# Nanobody variants against Immunity protein 35

A tyrosine on a β-strand of Immunity protein 35, from Kibdelosporangium, marked the site examined here. Around its aromatic ring lay further strand residues, several loops and part of a helix.

Target sequence: MSPTTEQSIADTLPDSYDADFNTAVAEMVADQAPRVFAVVLEYGEQVEAEIAAWGMALDDYAYMTTADGKTQYLLAEPDNALRYVRNRTNITPHLVWATPSELAAQE

Starting nanobody sequence: EVQLVESGGGLVQPGGSLTLSCAASGFTFSSNGMAWYRQAPGKKRELVAFINNDGNADYMDSVKGRFTISRDNAKNSVYLQMNSLRAEDTAVYYCAAFDFASFTYSWGQGTLVTVSS

The two are predicted to dock like this:
Amino acid sequence: MSPTTEQSIADTLPDSYDADFNTAVAEMVADQAPRVFAVVLEYGEQVEAEIAAWGMALDDYAYMTTADGKTQYLLAEPDNALRYVRNRTNITPHLVWATPSELAAQE
Amino acid sequence: EVQLVESGGGLVQPGGSLTLSCAASGFTFSSNGMAWYRQAPGKKRELVAFINNDGNADYMDSVKGRFTISRDNAKNSVYLQMNSLRAEDTAVYYCAAFDFASFTYSWGQGTLVTVSS
């Protein structure tokens, strides 16, 4: 039996507020969110940059999709992402982690 | 019903080779990613190799250059060619199908690979 979620909501106020439920959902998402990274292509030496792919680090693997959404990968480790994007003269790929863990505080 | 049946495991000496096969049924094979995982006794299961539905593959670092994953969509089959085997490659190897829409795996029963002198 699911432990008492409906009891918790009903016990403290005349009616359940969306704020309490929304707070619980936001905390669950913040607690469970995967780390997000981008693969950024640097053109030249600090001349120009673009995002080539987005990814998420999960427990056993990393998921990555190209920025155009056309190609998806599972990667054994996030750093492997750099192998599957353009890397040639004057183009340097970088793995850049998005800012984590402050997502729930910044609303 | 999703079914994944592994074969080709066995006993091999260090430096030897094996080919693992996995026959798949019960789902749209060509629209799934396919993977090999392995689990040694007392250790967590780890992703060995993955191949997406377009044929792009990725590997854990310790097997890169030694193992090759491939798929044959006409035969609904995925393969793992294992060369230059080492004692630390000893594990039960599992075939898995990954559904990108749900981020979930379906698992085979496993096939044992033992690398020993």

All structures and outcomes came from computational prediction, and none was confirmed by experiment. Residues were numbered sequentially along each chain, without an antibody numbering scheme.

In the starting model, the binder's CDR2 lay along that tyrosine, target Tyr73, and extended to target Asn80 and Tyr84. Phenylalanines in CDR3 covered a neighbouring target patch that included Tyr63 and Leu74. Each step mutated the binder and was compared with the reference, meaning the best design up to that point.

## Step 1: Asp54→Gln

Asp54→Gln in CDR2 gave a better predicted binder. The aspartate had made no persistent contact, whereas the glutamine hydrogen-bonded to the backbone of target Lys70 and both bonded to and rested against target Thr71. Elsewhere, binder Leu47 lost contact with target Ala76. The longer reach, the removal of a charge, or both may have helped. This variant became the reference.

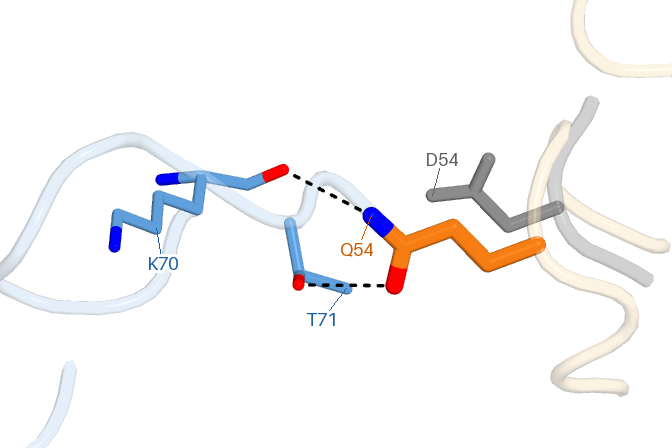
Asp54→Gln beside target Lys70 and Thr71, with the old side chain in gray, the new one in orange and target residues in blue. These views use one predicted model apiece and draw its polar contacts as dashes; some don't hold up in repeat predictions, and the text doesn't count them.

## Step 2: Asn56→Asp

Computed binding was essentially unchanged by Asn56→Asp in CDR2. Both side chains lay against target Tyr73, suggesting that their similar shape and polarity mattered more than the difference in charge. The reference kept Asn56.

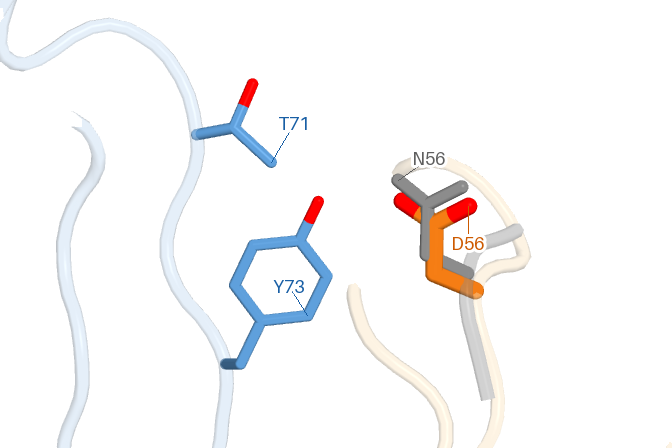
Asn56→Asp beside target Thr71 and Tyr73.

## Step 3: Asp58→Trp and Phe103→Ile

Together, Asp58→Trp in CDR2 and Phe103→Ile in CDR3 made a far poorer predicted binder. Asp58 had hydrogen-bonded to target Asn80, Tyr84 and the backbone of Ala76, while Phe103 had covered target Met56, Leu58 and Tyr63. The variant could not be placed reliably on the target. Disruption of the polar network or loss of aromatic packing could have been responsible, and the step did not separate them. Neither mutation was kept.

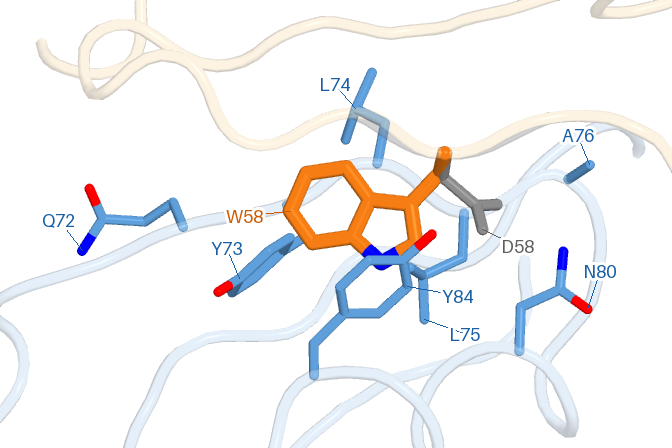
Asp58→Trp, overlaid on the earlier design's pose, among target residues including Leu75, Ala76, Asn80 and Tyr84.

## Step 4: Phe50→Asn

With Phe50→Asn in CDR2, computed binding went down sharply. The phenyl ring had rested on target Tyr73 and Leu74, and without it no dependable binding arrangement emerged. A small polar amide probably could not cover this hydrophobic stretch of strand. Phe50 was retained.

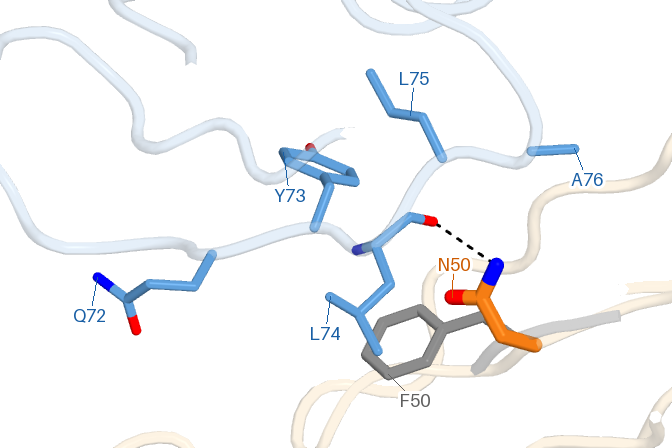
Phe50→Asn beside the target segment from Gln72 to Ala76.

## Step 5: Phe100→Thr

The CDR3 mutation Phe100→Thr produced a much poorer predicted binder. In the reference, the ring sat against target Tyr63 and Gln72, whereas the variant's position on the target was uncertain. Threonine, short and branched, probably lacked the reach and flat surface to span these residues. The reference stood.

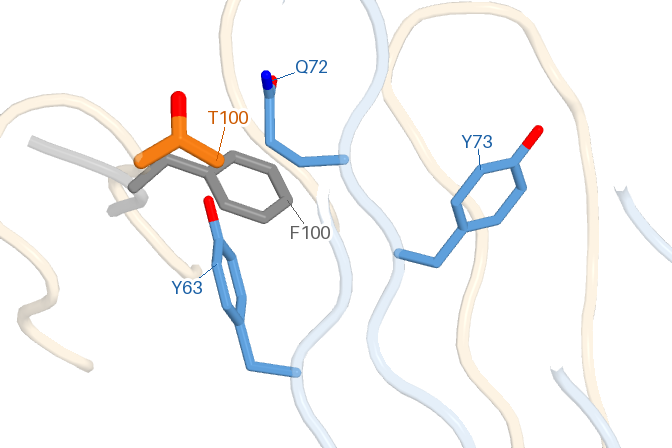
Phe100→Thr with target Tyr63, Gln72 and Tyr73.

## Step 6: Asp58→Tyr

Asp58→Tyr sent computed binding steeply down. Besides making its hydrogen bonds, the aspartate had fitted against target Leu75, Asn80 and Tyr84, and the tyrosine variant yielded no trustworthy complex. A bulky ring at this position was thus damaging even with binder Phe103 intact. Consistent with step 3, the site appeared to suit a compact carboxylate able to accept hydrogen bonds from several directions. Asp58 stayed.

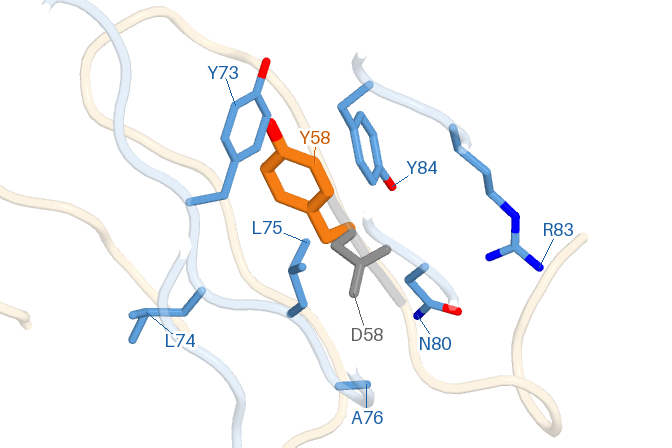
Asp58→Tyr, overlaid on the earlier design's pose, among target residues including Ala76, Asn80, Arg83 and Tyr84.

## Step 7: Ala57→Thr

Computed binding went up with Ala57→Thr in CDR2. Both residues hydrogen-bonded to target Tyr84 through their backbone, and the new side chain added no contact of its own. Binder Leu47, in the framework, regained its contact with target Ala76. Threonine favors extended backbone conformations and may have steadied this segment, although the contacts did not establish that. The variant became the reference.

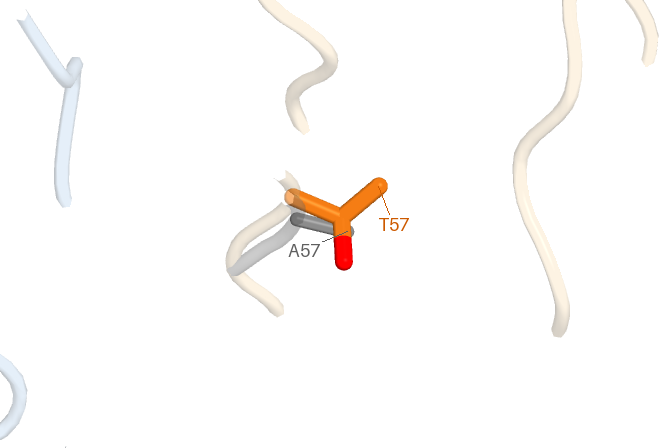
Ala57→Thr, with no target residue near enough to be drawn.

## Step 8: Asn56→Phe

Asn56→Phe made a far poorer predicted binder. The ring kept the contact with target Tyr73 and also reached target Leu75 and Tyr84. However, binder Leu47 parted from target Ala76, and binder Gln54 lost its hydrogen bond to the backbone of target Lys70. The large nonpolar group may have disturbed the wider fit despite its extra local packing. It was not carried forward.

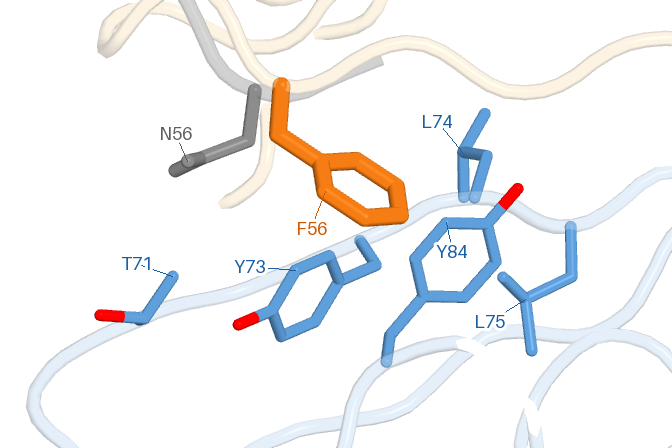
Asn56→Phe with target Thr71, Tyr73, Leu74, Leu75 and Tyr84.

## Step 9: Asn56→Phe and Thr57→Val

When Asn56→Phe was paired with Thr57→Val, computed binding went down by a wide margin. Phe56 lay against target Tyr73 as the asparagine had, and Val57 preserved the backbone hydrogen bond to target Tyr84, so the contacts offered no explanation. Phe56 alone had sufficed for a large drop in step 8, which left the effect of valine unresolved. The reference kept Asn56 and Thr57.

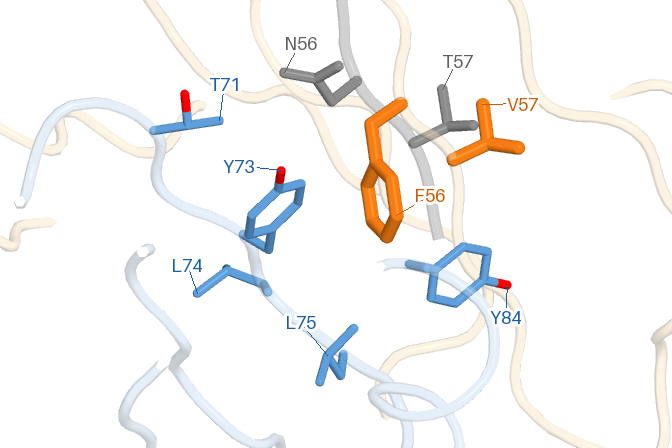
Asn56→Phe and Thr57→Val with target Thr71, Tyr73, Leu74, Leu75 and Tyr84.

## Step 10: Asp99→Asn

Asp99→Asn in CDR3 left predicted binding about level. Neither residue made lasting contact with the target, which probably explained why removing the charge mattered so little. The mutation was not adopted.

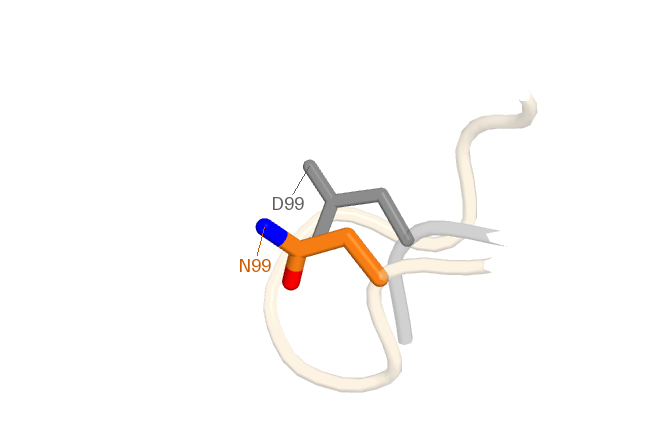
Asp99→Asn, with no target residue close enough to appear.

## Step 11: Gln54→Leu and Tyr105→Phe

The combination of Gln54→Leu in CDR2 and Tyr105→Phe in CDR3 was a better predicted binder. Leucine gave up the glutamine's hydrogen bond to the backbone of target Lys70 and only grazed target Lys70 and Thr71. Phe105 lay against target Tyr61 and Leu74, as the tyrosine had.

These contacts did not explain the gain, and neither mutation could be credited alone. The result did suggest that the hydrogen bond from position 54 was dispensable, and that the absence of a negative charge there might matter more. Both mutations entered the reference.

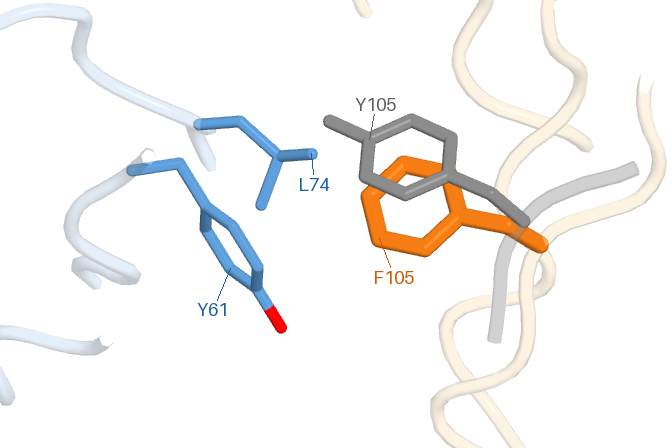
Tyr105→Phe beside target Tyr61 and Leu74.

## Step 12: Asn56→His

Asn56→His made no appreciable difference to computed binding. Histidine maintained the contact with target Tyr73 and added one with target Thr71. Its ring is smaller and more polar than that of phenylalanine, which may be why it was tolerated. The reference was unchanged.

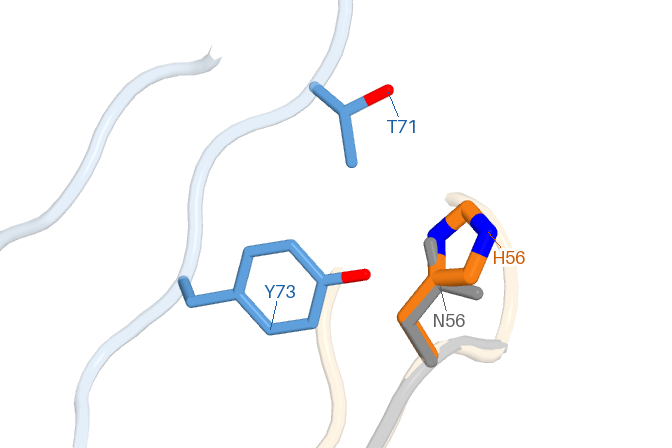
Asn56→His beside target Thr71 and Tyr73.

## Step 13: Phe98→Thr

A much poorer predicted binder resulted from Phe98→Thr in CDR3. The phenylalanine had leaned on target Leu74, and the variant found no well-defined position on the target. Binder Leu47, Phe50 and Phe105 also gathered around that leucine, so shortening residue 98 plausibly opened a gap in a hydrophobic cluster. Phe98 was kept.

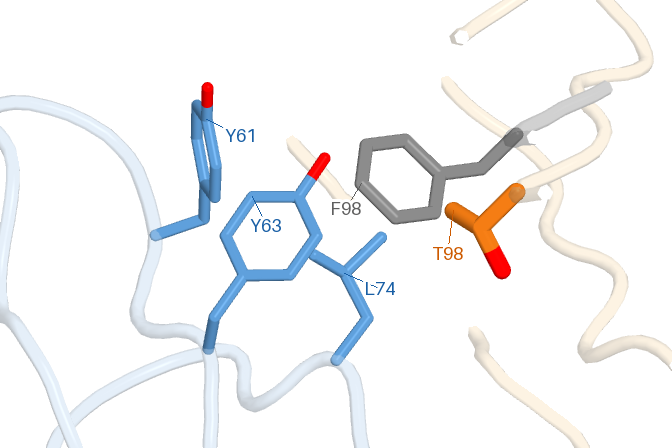
Phe98→Thr with target Tyr61, Tyr63 and Leu74.

## Step 14: Asn56→Phe

In the reference now carrying Leu54 and Phe105, Asn56→Phe drove computed binding far down. Residue 56 still touched target Tyr73, but the binder's framework lost the contacts of Tyr37 with target Asp60 and of Leu47 with target Leu74. Binder Asp61 also came close to target Glu77, another negative charge. As in step 8, the ring may have shifted how the nanobody sat. The mutation was discarded.

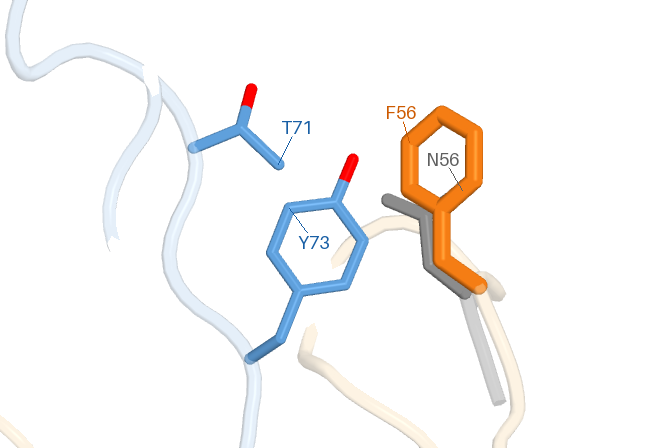
Asn56→Phe beside target Thr71 and Tyr73.

## Step 15: Asn56→Ser

Asn56→Ser gave a poorer predicted binder, though the loss was smaller than with phenylalanine. Serine remained against target Tyr73, while binder Asp61 approached the like-charged target Glu77. Polarity alone seemed insufficient, perhaps because serine was too short to cover the tyrosine as asparagine, aspartate and histidine could. Asn56 remained in the reference.

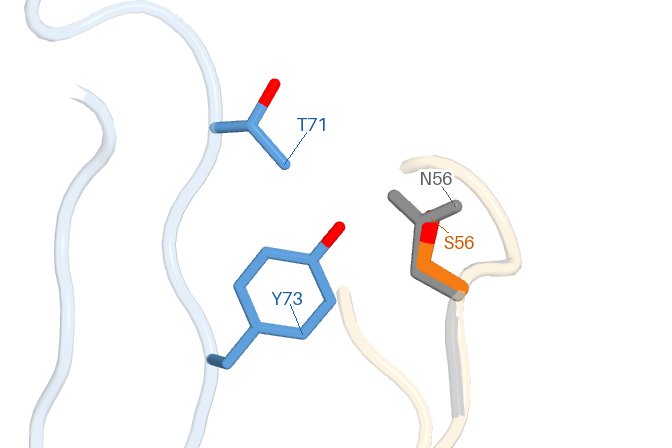
Asn56→Ser beside target Thr71 and Tyr73.

## Step 16: Asn52→Glu

Computed binding went down heavily after Asn52→Glu in CDR2. The asparagine had hydrogen-bonded to the backbone of target Gln72, and no reliable complex was obtained with glutamate. Longer, charged and lacking a side-chain hydrogen-bond donor, glutamate was probably a poor match for that backbone. Asn52 was retained.

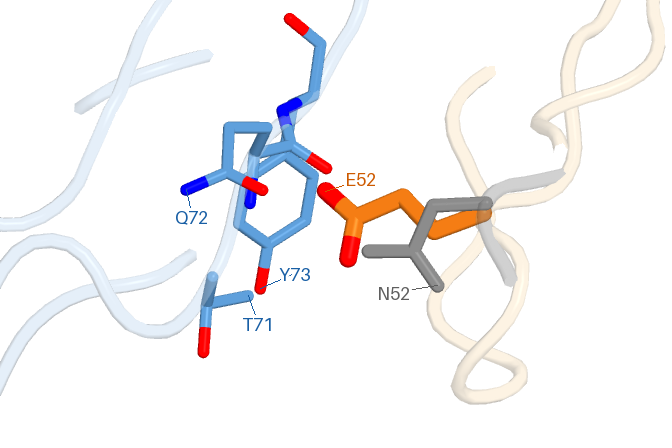
Asn52→Glu, overlaid on the earlier design's pose, with target Thr71, Gln72 and Tyr73.

## Step 17: Phe50→Tyr

The Phe50→Tyr variant was a far poorer predicted binder. Its ring still rested on target Tyr73 and Leu74, but binder Lys64 lost its packing against target Arg83, and binder Asp61 moved near the negative charge of target Glu77. The added hydroxyl may have been costly to bury or may have nudged the interface aside. Together with step 4, this suggested a preference for a wholly nonpolar side chain here. The reference kept Phe50.

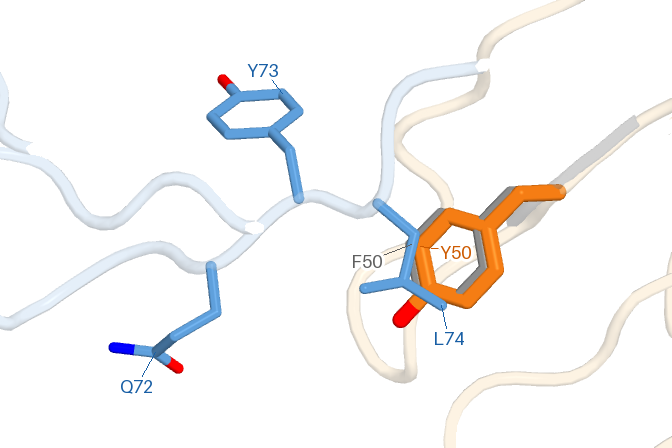
Phe50→Tyr with target Gln72, Tyr73 and Leu74.

## Step 18: Phe98→Arg

Phe98→Arg brought computed binding down greatly. The phenylalanine had covered target Leu74, whereas the arginine variant could not be positioned with any certainty. Since both a short polar residue and a long charged one fared badly, hydrophobic surface seemed more important here than length alone. The mutation was not kept.

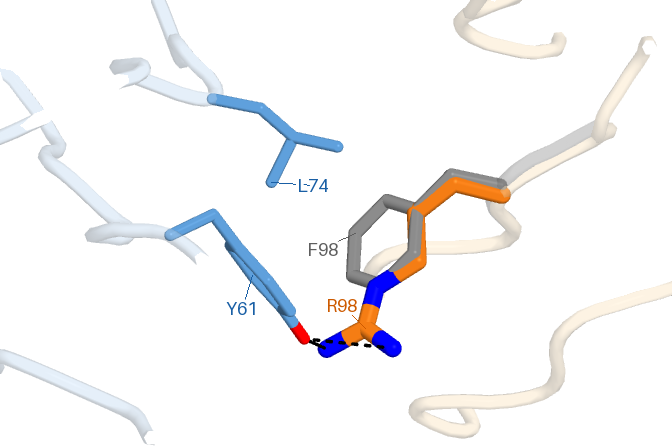
Phe98→Arg beside target Tyr61 and Leu74.

## Final design: Asp54→Leu, Ala57→Thr and Tyr105→Phe

The variant from step 11 ranked highest in the series. It was a far better predicted binder than the starting nanobody, and its interface was modelled with moderate confidence.

Final nanobody sequence: EVQLVESGGGLVQPGGSLTLSCAASGFTFSSNGMAWYRQAPGKKRELVAFINNLGNTDYMDSVKGRFTISRDNAKNSVYLQMNSLRAEDTAVYYCAAFDFASFTFSWGQGTLVTVSS

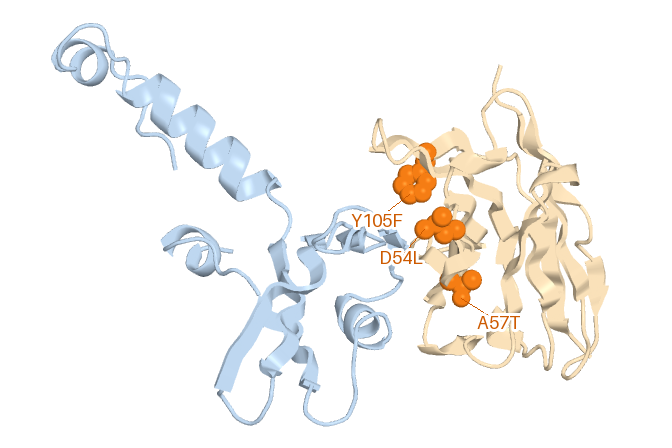
The whole final complex, with the target in pale blue, the binder in pale orange and side chains that differ from the start as orange spheres.

## What the predictions favored

The predictions favored nonpolar aromatic cover over the target's strands: binder Phe50 on target Tyr73 and Leu74, binder Phe98 on target Leu74, and binder Phe100 on target Tyr63 and Gln72. Binder Phe103 and Phe105 extended this surface, although neither position was varied alone.

Short polar side chains supplied the anchoring hydrogen bonds. Binder Asn52 engaged the backbone of target Gln72, and binder Asp58 engaged target Ala76, Asn80 and Tyr84. Nearby, the backbones of binder Thr57 and Tyr59 bonded to target Tyr84 and Asn80 respectively, and binder Asp61 formed a salt bridge with target Arg83.

Elsewhere in the binder, position 56 suited a medium-sized polar residue such as asparagine, aspartate or histidine. Threonine was preferred to alanine at 57, the better designs carried an uncharged residue at 54, and position 99 accepted either aspartate or asparagine.

The predictions argued against polar or charged replacements for binder Phe50, Phe98 and Phe100, including even an added hydroxyl at 50. They also disfavored glutamate at 52, phenylalanine and to a lesser degree serine at 56, and bulky aromatic rings at 58.